Side-chain swaps in a nanobody modelled against a bacterial four-helix bundle

The target was a bacterial four helix bundle protein, with the sequence: MSNMKNYKNLIVWQKAHANDVMVIELIESFKNCISLNVIGRQLMKFITSMSADIAEGHQSFVGKRYSAFLNYALRSTYGSDNWLTLSVDSPRLNGKIDKALLESIRSRNIEVIKKLSTIIKRLRKRSVTEQPHSLMA

The starting nanobody, numbered sequentially and not by an antibody scheme, was: QVQLVESGGGLVQPGGSLRLSCVASGFTSRTPILNWFRQAPGKEREFVAGVLVRSGITYYADSVKGRFTVSRDDAKNTVYLQMNSLKPEDTGVYYCKRTFGYTGSELWGQGTQVTVSS

Here is the predicted structure of the unmutated complex.
Amino acid sequence: MSNMKNYKNLIVWQKAHANDVMVIELIESFKNCISLNVIGRQLMKFITSMSADIAEGHQSFVGKRYSAFLNYALRSTYGSDNWLTLSVDSPRLNGKIDKALLESIRSRNIEVIKKLSTIIKRLRKRSVTEQPHSLMA
Amino acid sequence: QVQLVESGGGLVQPGGSLRLSCVASGFTSRTPILNWFRQAPGKEREFVAGVLVRSGITYYADSVKGRFTVSRDDAKNTVYLQMNSLKPEDTGVYYCKRTFGYTGSELWGQGTQVTVSS
């Protein structure tokens, strides 16, 4: 019985994890200023919460509780997008951010949102009609 | 002195392929982000593709996804841009850029011309 449930096999977690790595590199490339120090801390908070909630939900829970953790991850993704959007929309931050990397992170967040939403919908339907033996999502 | 040198540009027919190289010389420290940009005559530089040098994570503009691939040869301090299924719209001068966040320094190569025409 060595083939245990492993959150690292989830595509949505793999995508979220890659986004964590990308955000770390983005933050380390920020030109030093007060605004970007604050934005960087917020981005770290939200993007790391996203992947952590996916991992905890998958590994520890089934059914509605798993779905609840994926909803927490989804909310964290929107929080991350808010701060990325502020970084793009502020003219005073021009030249202080690697915009190409930032826009790639934003695009990848959309993919994670879509994956989470799909999984949440599947879990909602299963919790209504059947009792799951295992959620391998 | 640190320099970035692009090479591999040329004239190619639509549907053809080219591989660009970005060689870093004089580098003794790591630079985490390398982006490829291109500039057509009369237009602003546009992002094409990038790589996080240490992790190997790559990212692409929508216009080149599926056609262009970034790769690395760490032993040669080189990043490659493999360009397949080239279109006339891909014509331009291609630049590699490394980003430093601490002082706001950016390092650009001199560029290499890519021309896609029949």
């Amino acid at each position: 019985m060595s083939n245990m449930k492993n959150y690292k096999n989830l595509i949505v977690w793999q995508k979220a994890h890659a986004n964590d790595v990308m955000v770390i590199e983005l933050i380390e490339s920020f030109k030093n200023c007060i605004s970007l120090n604050v934005i960087g801390r917020q981005l770290m908070k939200f993007i790391t919460s996203m992947s952590a909630d996916i991992a905890e939900g998958h590994q520890s829970f089934v059914g509605k509780r798993y779905s609840a953790f994926l909803n927490y991850a989804l909310r964290s993704t929107y929080g991350s997008d808010n701060w990325l959007t502020l970084s793009v929309d502020s003219p005073r931050l021009n030249g202080k951010i690697d915009k190409a990397l930032l826009e790639s992170i934003r695009s990848r967040n959309i993919e994670v949102i879509k994956k989470l939403s799909t999984i949440i919908k599947r879990l909602r339907k299963r919790s209504v009609t059947e009792q799951p033996h295992s959620l391998m999502a | 002195q640190v320099q970035l040198v692009e090479s591999g540009g040329g004239l190619v027919q639509p549907g053809g392929s080219l591989r660009l190289s970005c060689v870093a010389s004089g580098f003794t420290s790591r630079t985490p982000i390398l982006n490829w940009f291109r500039q057509a005559p009369g237009k602003e530089r546009e992002f094409v593709a990038g790589v996080l040098v240490r992790s190997g994570i790559t990212y692409y503009a929508d216009s080149v996804k599926g056609r262009f691939t970034v790769s690395r040869d760490d032993a040669k301090n080189t990043v490659y841009l493999q360009m397949n299924s080239l279109k006339p719209e891909d014509t331009g001068v291609y630049y590699c850029k490394r980003t430093f966040g601490y002082t706001g320094s950016e390092l650009w190569g001199q560029g290499t011309q890519v021309t896609v025409s029949s």

All structures and binding effects reported here were computed, not measured.

In the first variant, Tyr59 to Val with Gly101 to Glu, modelling indicated a much weaker interface, and the starting design remained the incumbent. Tyr59, in CDR2, had rested against target Met22, Leu101 and Ser104, while Gly101, in CDR3, grazed target Glu28, Ser29 and Phe30. The variant could not be placed reliably. Valine may have been too short to replace the aromatic ring, although the pairing left the cause open.

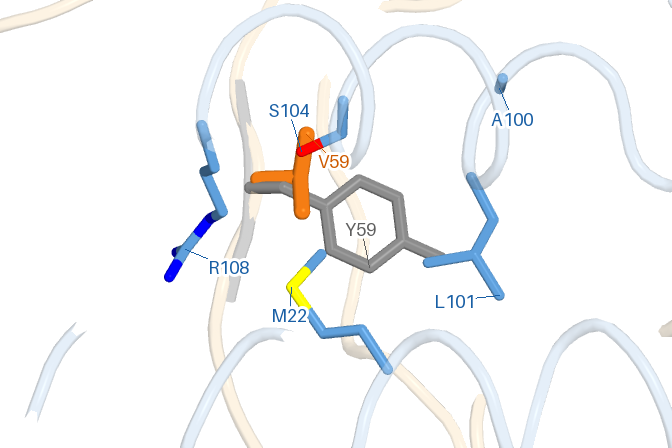
Tyr59 to Val overlaid on the earlier pose near target Met22, Leu101 and Ser104, with the old side chain gray, the new one orange and target residues blue. These views use one predicted model apiece and draw its polar contacts as dashes; the text counts only contacts that most of the models share.

With Arg30 to Asn and Glu106 to Gln, predicted binding rose, and this variant became the incumbent. Position 30, in CDR1, had no lasting target contact in either form. In CDR3, Gln106 now brushed target Ile97, and binder Lys97 gained a salt bridge to target Asp98. Removing the glutamate's charge may have favored that pairing, but neither swap was tested alone.

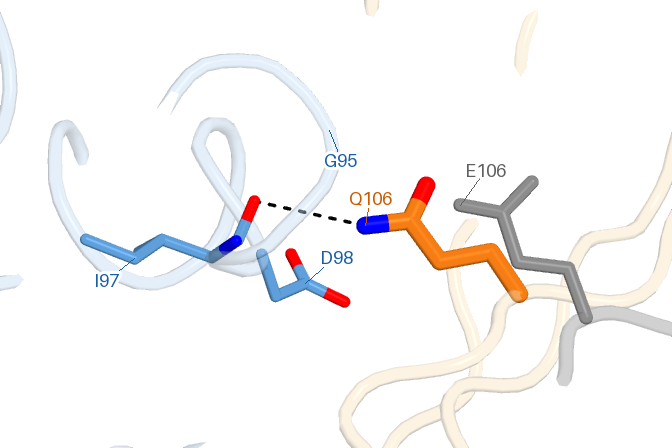
Glu106 to Gln, with target Gly95, Ile97 and Asp98.

Tyr59 to Asn with Gly101 to Ile gave a large loss in computed affinity. No dependable pose emerged. A small polar amide seemed a poor substitute for a ring lying on target Met22 and Leu101, though the branched isoleucine might also have crowded the loop beside target Glu28 and Ser29.

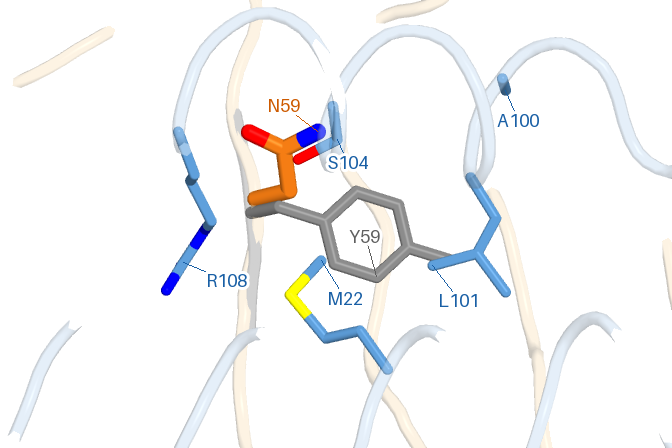
Tyr59 to Asn overlaid on the earlier pose, with target Met22, Leu101 and Ser104.

The variant combining Leu52 to His and Arg54 to His showed sharply reduced predicted binding. In CDR2, Leu52 had nestled against target Val21, Met22, Glu25 and Leu101, whereas Arg54 only skimmed Glu25. The complex became uncertain, plausibly because a polar imidazole suited the largely hydrophobic surroundings of position 52 poorly.

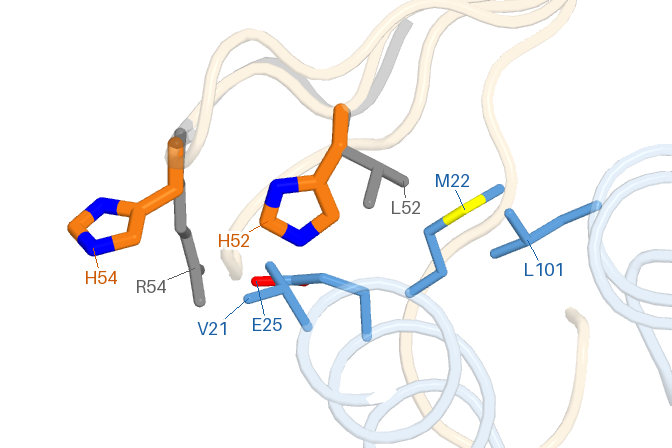
Leu52 to His and Arg54 to His overlaid on the earlier pose, with target Val21, Met22, Glu25 and Leu101.

Leu52 to Gly with Phe100 to Trp was predicted to weaken the interface greatly. Again the binder found no settled position. Glycine removed the side chain that had filled the space by target Met22 and Leu101. Phe100, in CDR3, had only a glancing contact with target Ser29, but a bulkier ring could have disturbed its loop.

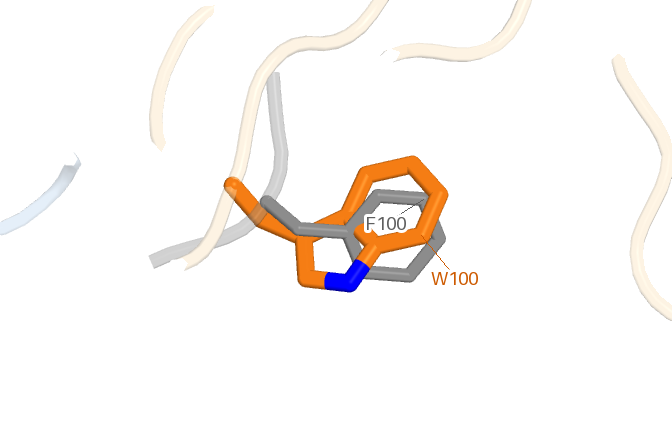
Phe100 to Trp overlaid on the earlier pose, with no target residue close enough to be drawn.

With Ile33 to Val alone, modelled binding fell far below the incumbent's. This CDR1 isoleucine had pressed against target Asp98 and Leu101, and the valine variant yielded no trustworthy complex. Since the two side chains differ by just one carbon, the site appeared to need the full reach of isoleucine.

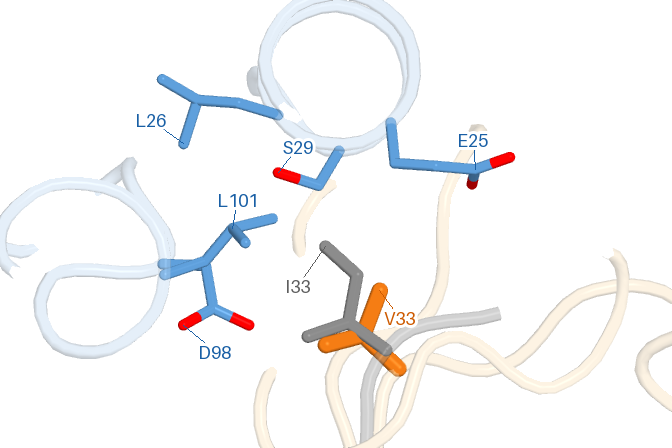
Ile33 to Val, with target Glu25, Leu26, Ser29, Asp98 and Leu101.

Thr99 to Gln with Thr103 to Ala, both in CDR3, brought a steep drop in predicted affinity. Thr99 had hydrogen-bonded to target Asp98, and Thr103 had lightly met target Ser29 and Lys31. The new pose was unreliable. Glutamine can also donate hydrogen bonds, but its length may have carried the donor past the carboxylate; the alanine's share was unknown.

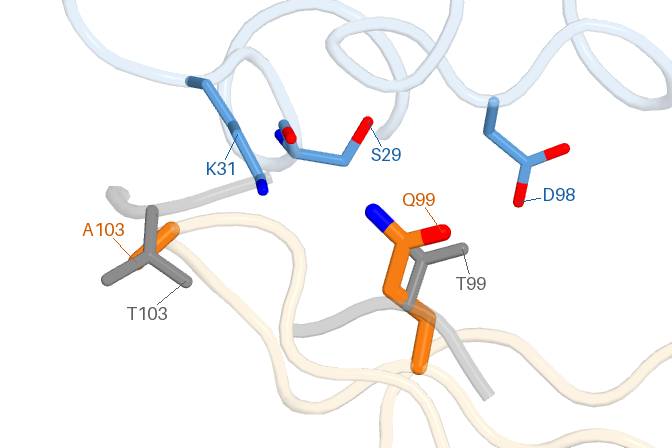
Thr99 to Gln and Thr103 to Ala, with target Ser29, Lys31 and Asp98.

The variant carrying only Tyr59 to Val showed greatly reduced binding in the model. This swap was therefore sufficient to unsettle the complex. Valine is hydrophobic, so the likely deficit was size and shape: it could not span target Met22, Leu101 and Ser104 as the flat ring had.

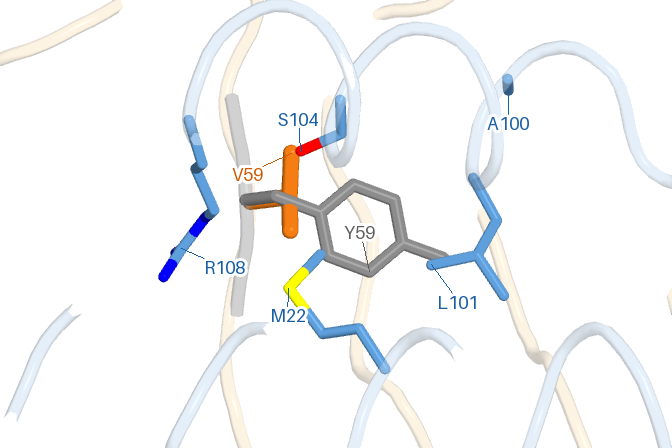
Tyr59 to Val overlaid on the earlier pose, with target Met22, Leu101 and Ser104.

Gly101 to Glu on its own was predicted to strengthen the interface, and was carried forward. Like the glycine, the glutamate merely grazed target Glu28 and Ser29, so the contacts did not explain the gain. The result did suggest that, in the first variant, a helpful swap had been masked by the loss of Tyr59.

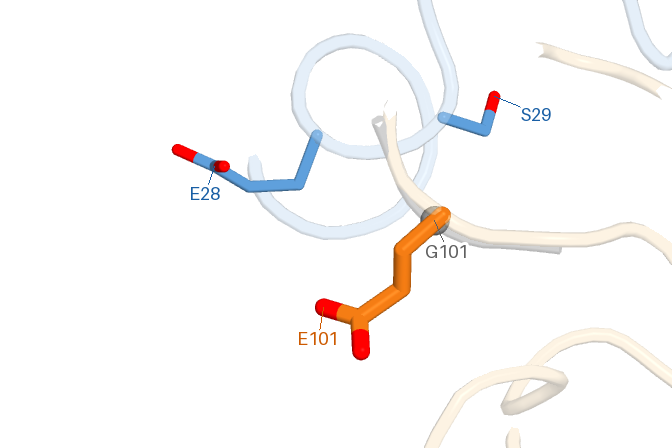
Gly101 to Glu, with target Glu28 and Ser29.

With Leu34 to Ala and Tyr102 to Gly, computed binding went up, and both swaps entered the incumbent. Position 34, in CDR1, made no steady contact before or after. Position 102, in CDR3, kept its backbone-to-backbone hydrogen bond with target Glu28, an interaction that needs no side chain. Glycine may have let the loop settle more comfortably, but the gain could not be assigned to either swap.

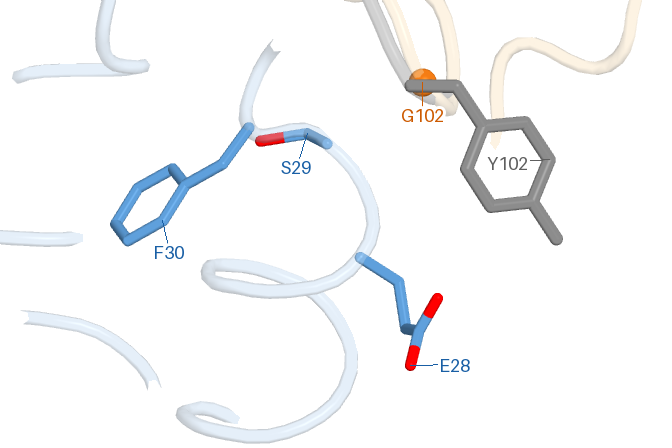
Tyr102 to Gly, with target Glu28, Ser29 and Phe30.

Arg54 to Ser with Tyr59 to Pro produced a large loss in modelled affinity. In the incumbent, Arg54 now formed a salt bridge with target Glu25, which serine could not reproduce. Proline removed the ring from target Met22, Leu101 and Ser104 and may also have strained the backbone. No credible pose remained, as with the earlier replacements of Tyr59.

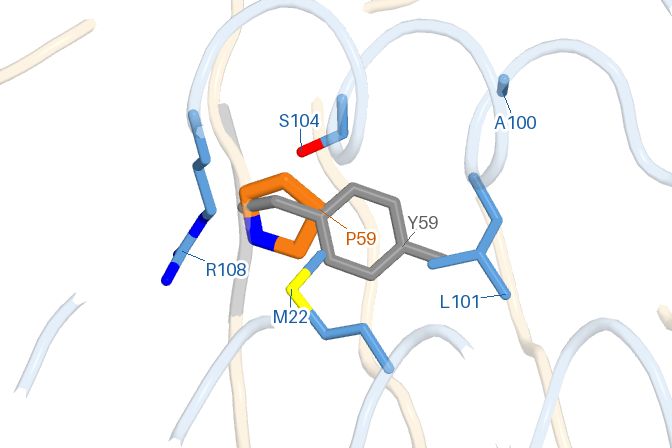
Tyr59 to Pro overlaid on the earlier pose, with target Met22, Leu101 and Ser104.

The variant with Asn35 to Tyr and Thr103 to Ser showed much poorer predicted binding. Tyr35, in CDR1, preserved the asparagine's hydrogen bond to target Asp98 and also leaned on that residue. However, binder Ile33 lost contact with Asp98 and Leu101, and binder Leu52 left Leu101 while gaining Val21. Ser103 lost the threonine's light contacts with target Ser29, Phe30 and Lys31. The bulky ring had probably wedged the surfaces apart, keeping a hydrogen bond at the expense of neighboring packing.

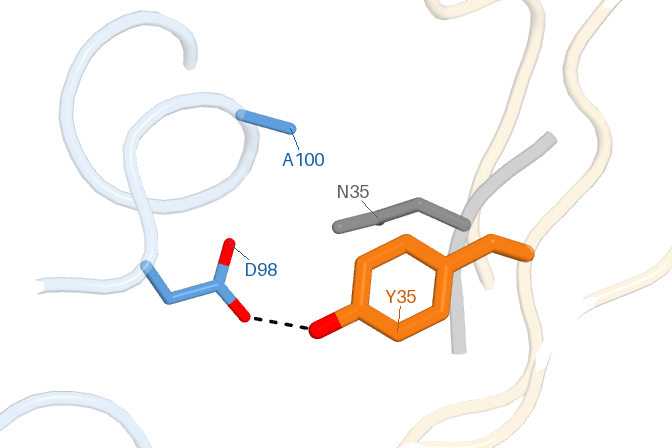
Asn35 to Tyr, with target Asp98 and Ala100.

According to the model, Arg54 to Lys left the interface about as strong as before, and the incumbent was retained. Lysine kept the positive charge but made no persistent target contact. The salt bridge to target Glu25 thus seemed to contribute little, as is common when water competes for the charged groups.

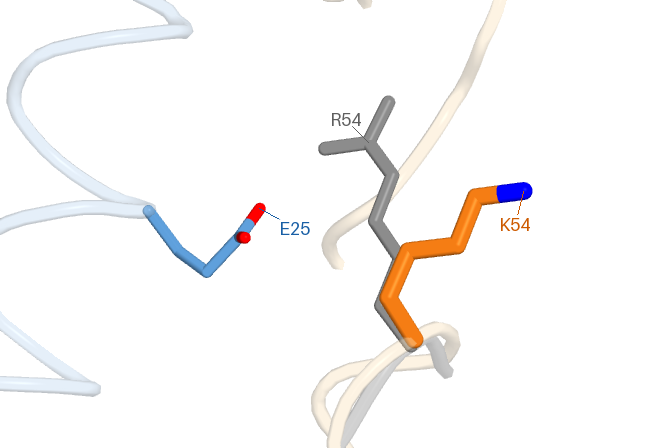
Arg54 to Lys, with target Glu25.

With Leu52 to His and Thr99 to Ala, predicted binding fell heavily. The binder adopted a different pose. His52 lay against target Ala18 and Val21 instead of Met22, Glu25 and Leu101, while Ala99, lacking the hydroxyl, gave up the hydrogen bond and packing at target Asp98 and only brushed Glu25. Altering both anchors apparently left too little to hold the original arrangement.

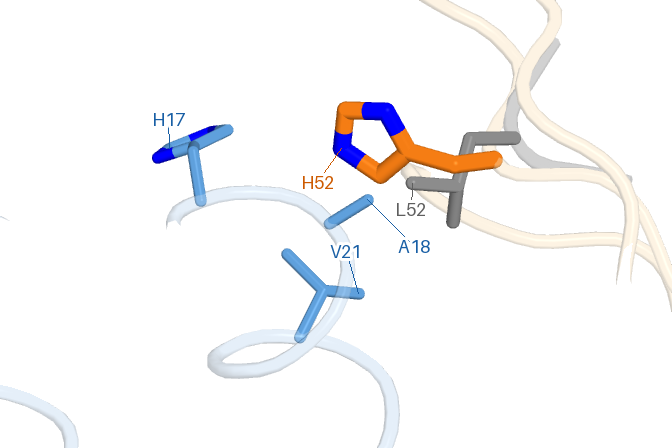
Leu52 to His, with the old binder overlaid on the new pose beside target His17, Ala18 and Val21.

Tyr59 to Val, evaluated on the updated incumbent, again gave a large loss in computed affinity. Without the ring on target Met22, Leu101 and Ser104, the binder's placement was once more in doubt. The swaps adopted since evidently had not relieved the dependence on this contact.

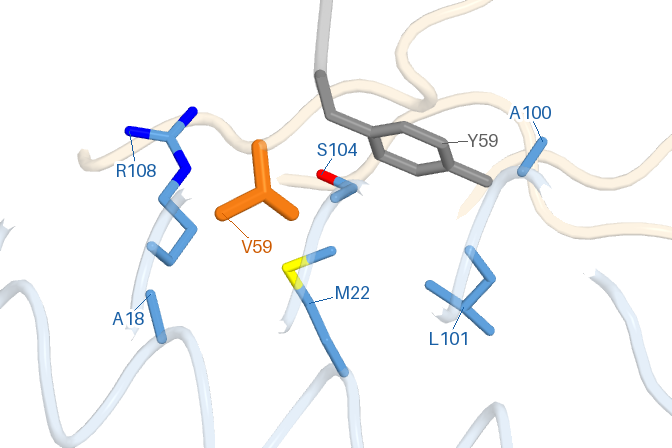
Tyr59 to Val, with target Met22, Leu101, Ser104 and Arg108.

The Arg54 to Leu variant showed essentially unchanged predicted binding and was not adopted. Leucine exchanged the salt bridge for a faint contact with target Glu25. Even the positive charge therefore appeared dispensable, which suggested that the earlier paired losses involving position 54 arose mainly at positions 52 and 59.

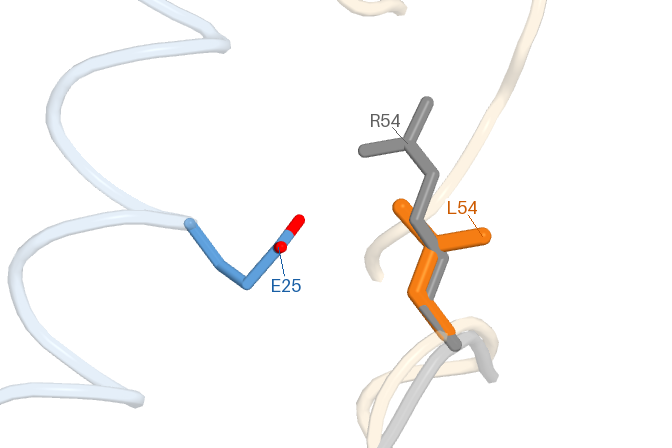
Arg54 to Leu, with target Glu25.

Ile33 to Leu with Tyr59 to Asn was modelled as weakening the interface severely. Both original residues had contacted target Leu101, and the variant could not be positioned with any certainty. Leucine matches isoleucine in volume but branches differently, which may have mattered, although losing the tyrosine could have been enough.

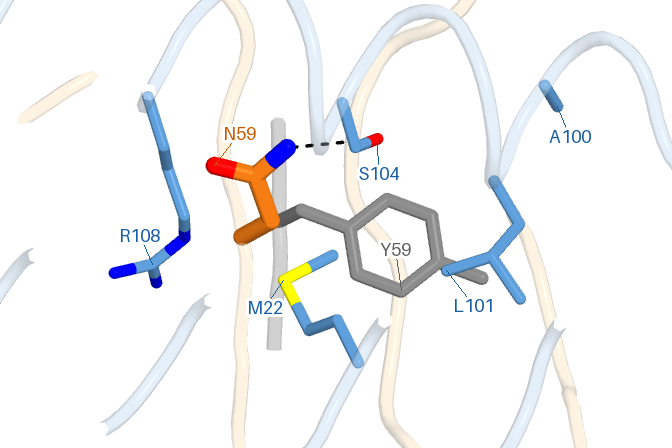
Tyr59 to Asn, with target Met22, Leu101 and Ser104.

With Leu52 to Phe and Thr103 to Asn, computed binding dropped far below the incumbent's. No convincing complex formed. Phenylalanine kept the hydrophobic character but may have been too large and rigid for the space among target Met22, Glu25 and Leu101. Asparagine could also have upset the light contacts with target Ser29, Phe30 and Lys31.

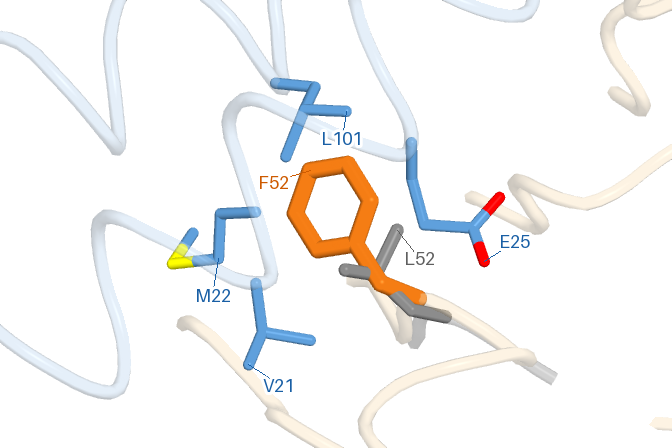
Leu52 to Phe overlaid on the earlier pose, with target Val21, Met22, Glu25 and Leu101.

The best design overall carried Arg30 to Asn, Leu34 to Ala, Gly101 to Glu, Tyr102 to Gly and Glu106 to Gln. It had a confidently modelled interface and was predicted to bind far better than the start. Its sequence was: QVQLVESGGGLVQPGGSLRLSCVASGFTSNTPIANWFRQAPGKEREFVAGVLVRSGITYYADSVKGRFTVSRDDAKNTVYLQMNSLKPEDTGVYYCKRTFEGTGSQLWGQGTQVTVSS

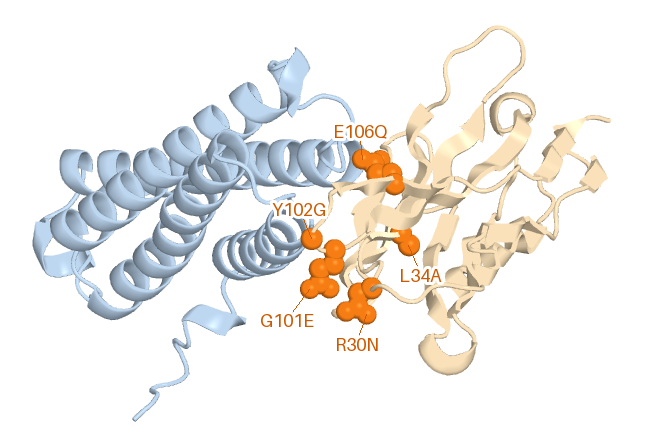
The whole final complex, with the target pale blue, the binder pale orange and side chains differing from the start as orange spheres.

Taken together, the predictions favored closely fitted cover of the hydrophobic patch around target Met22 and Leu101, supplied by the aromatic ring of binder Tyr59 and the aliphatic Ile33 and Leu52. Single swaps supported this at positions 59 and 33, whereas the case for Leu52 rested on paired ones. At target Asp98, the favored arrangement was compact hydrogen-bond donors at binder Asn35 and Thr99, likewise probed only in pairs, together with the charge of Lys97. The final model also placed binder Ile57 on target Ala18, Val21 and Met22, and framework Phe37 and Phe47 on target Ala100, with backbone hydrogen bonds from binder Thr58, Gly102 and Gly104 to target Arg108, Glu28 and Ser29, respectively.

The predicted gains came from swaps outside the hydrophobic center, each involving CDR3, and position 54 accepted lysine or leucine without benefit. The predictions argued against shortening Ile33 or Tyr59 and, less conclusively, against changing the size or polarity of Leu52, adding bulk at position 35 or removing the hydroxyl of Thr99.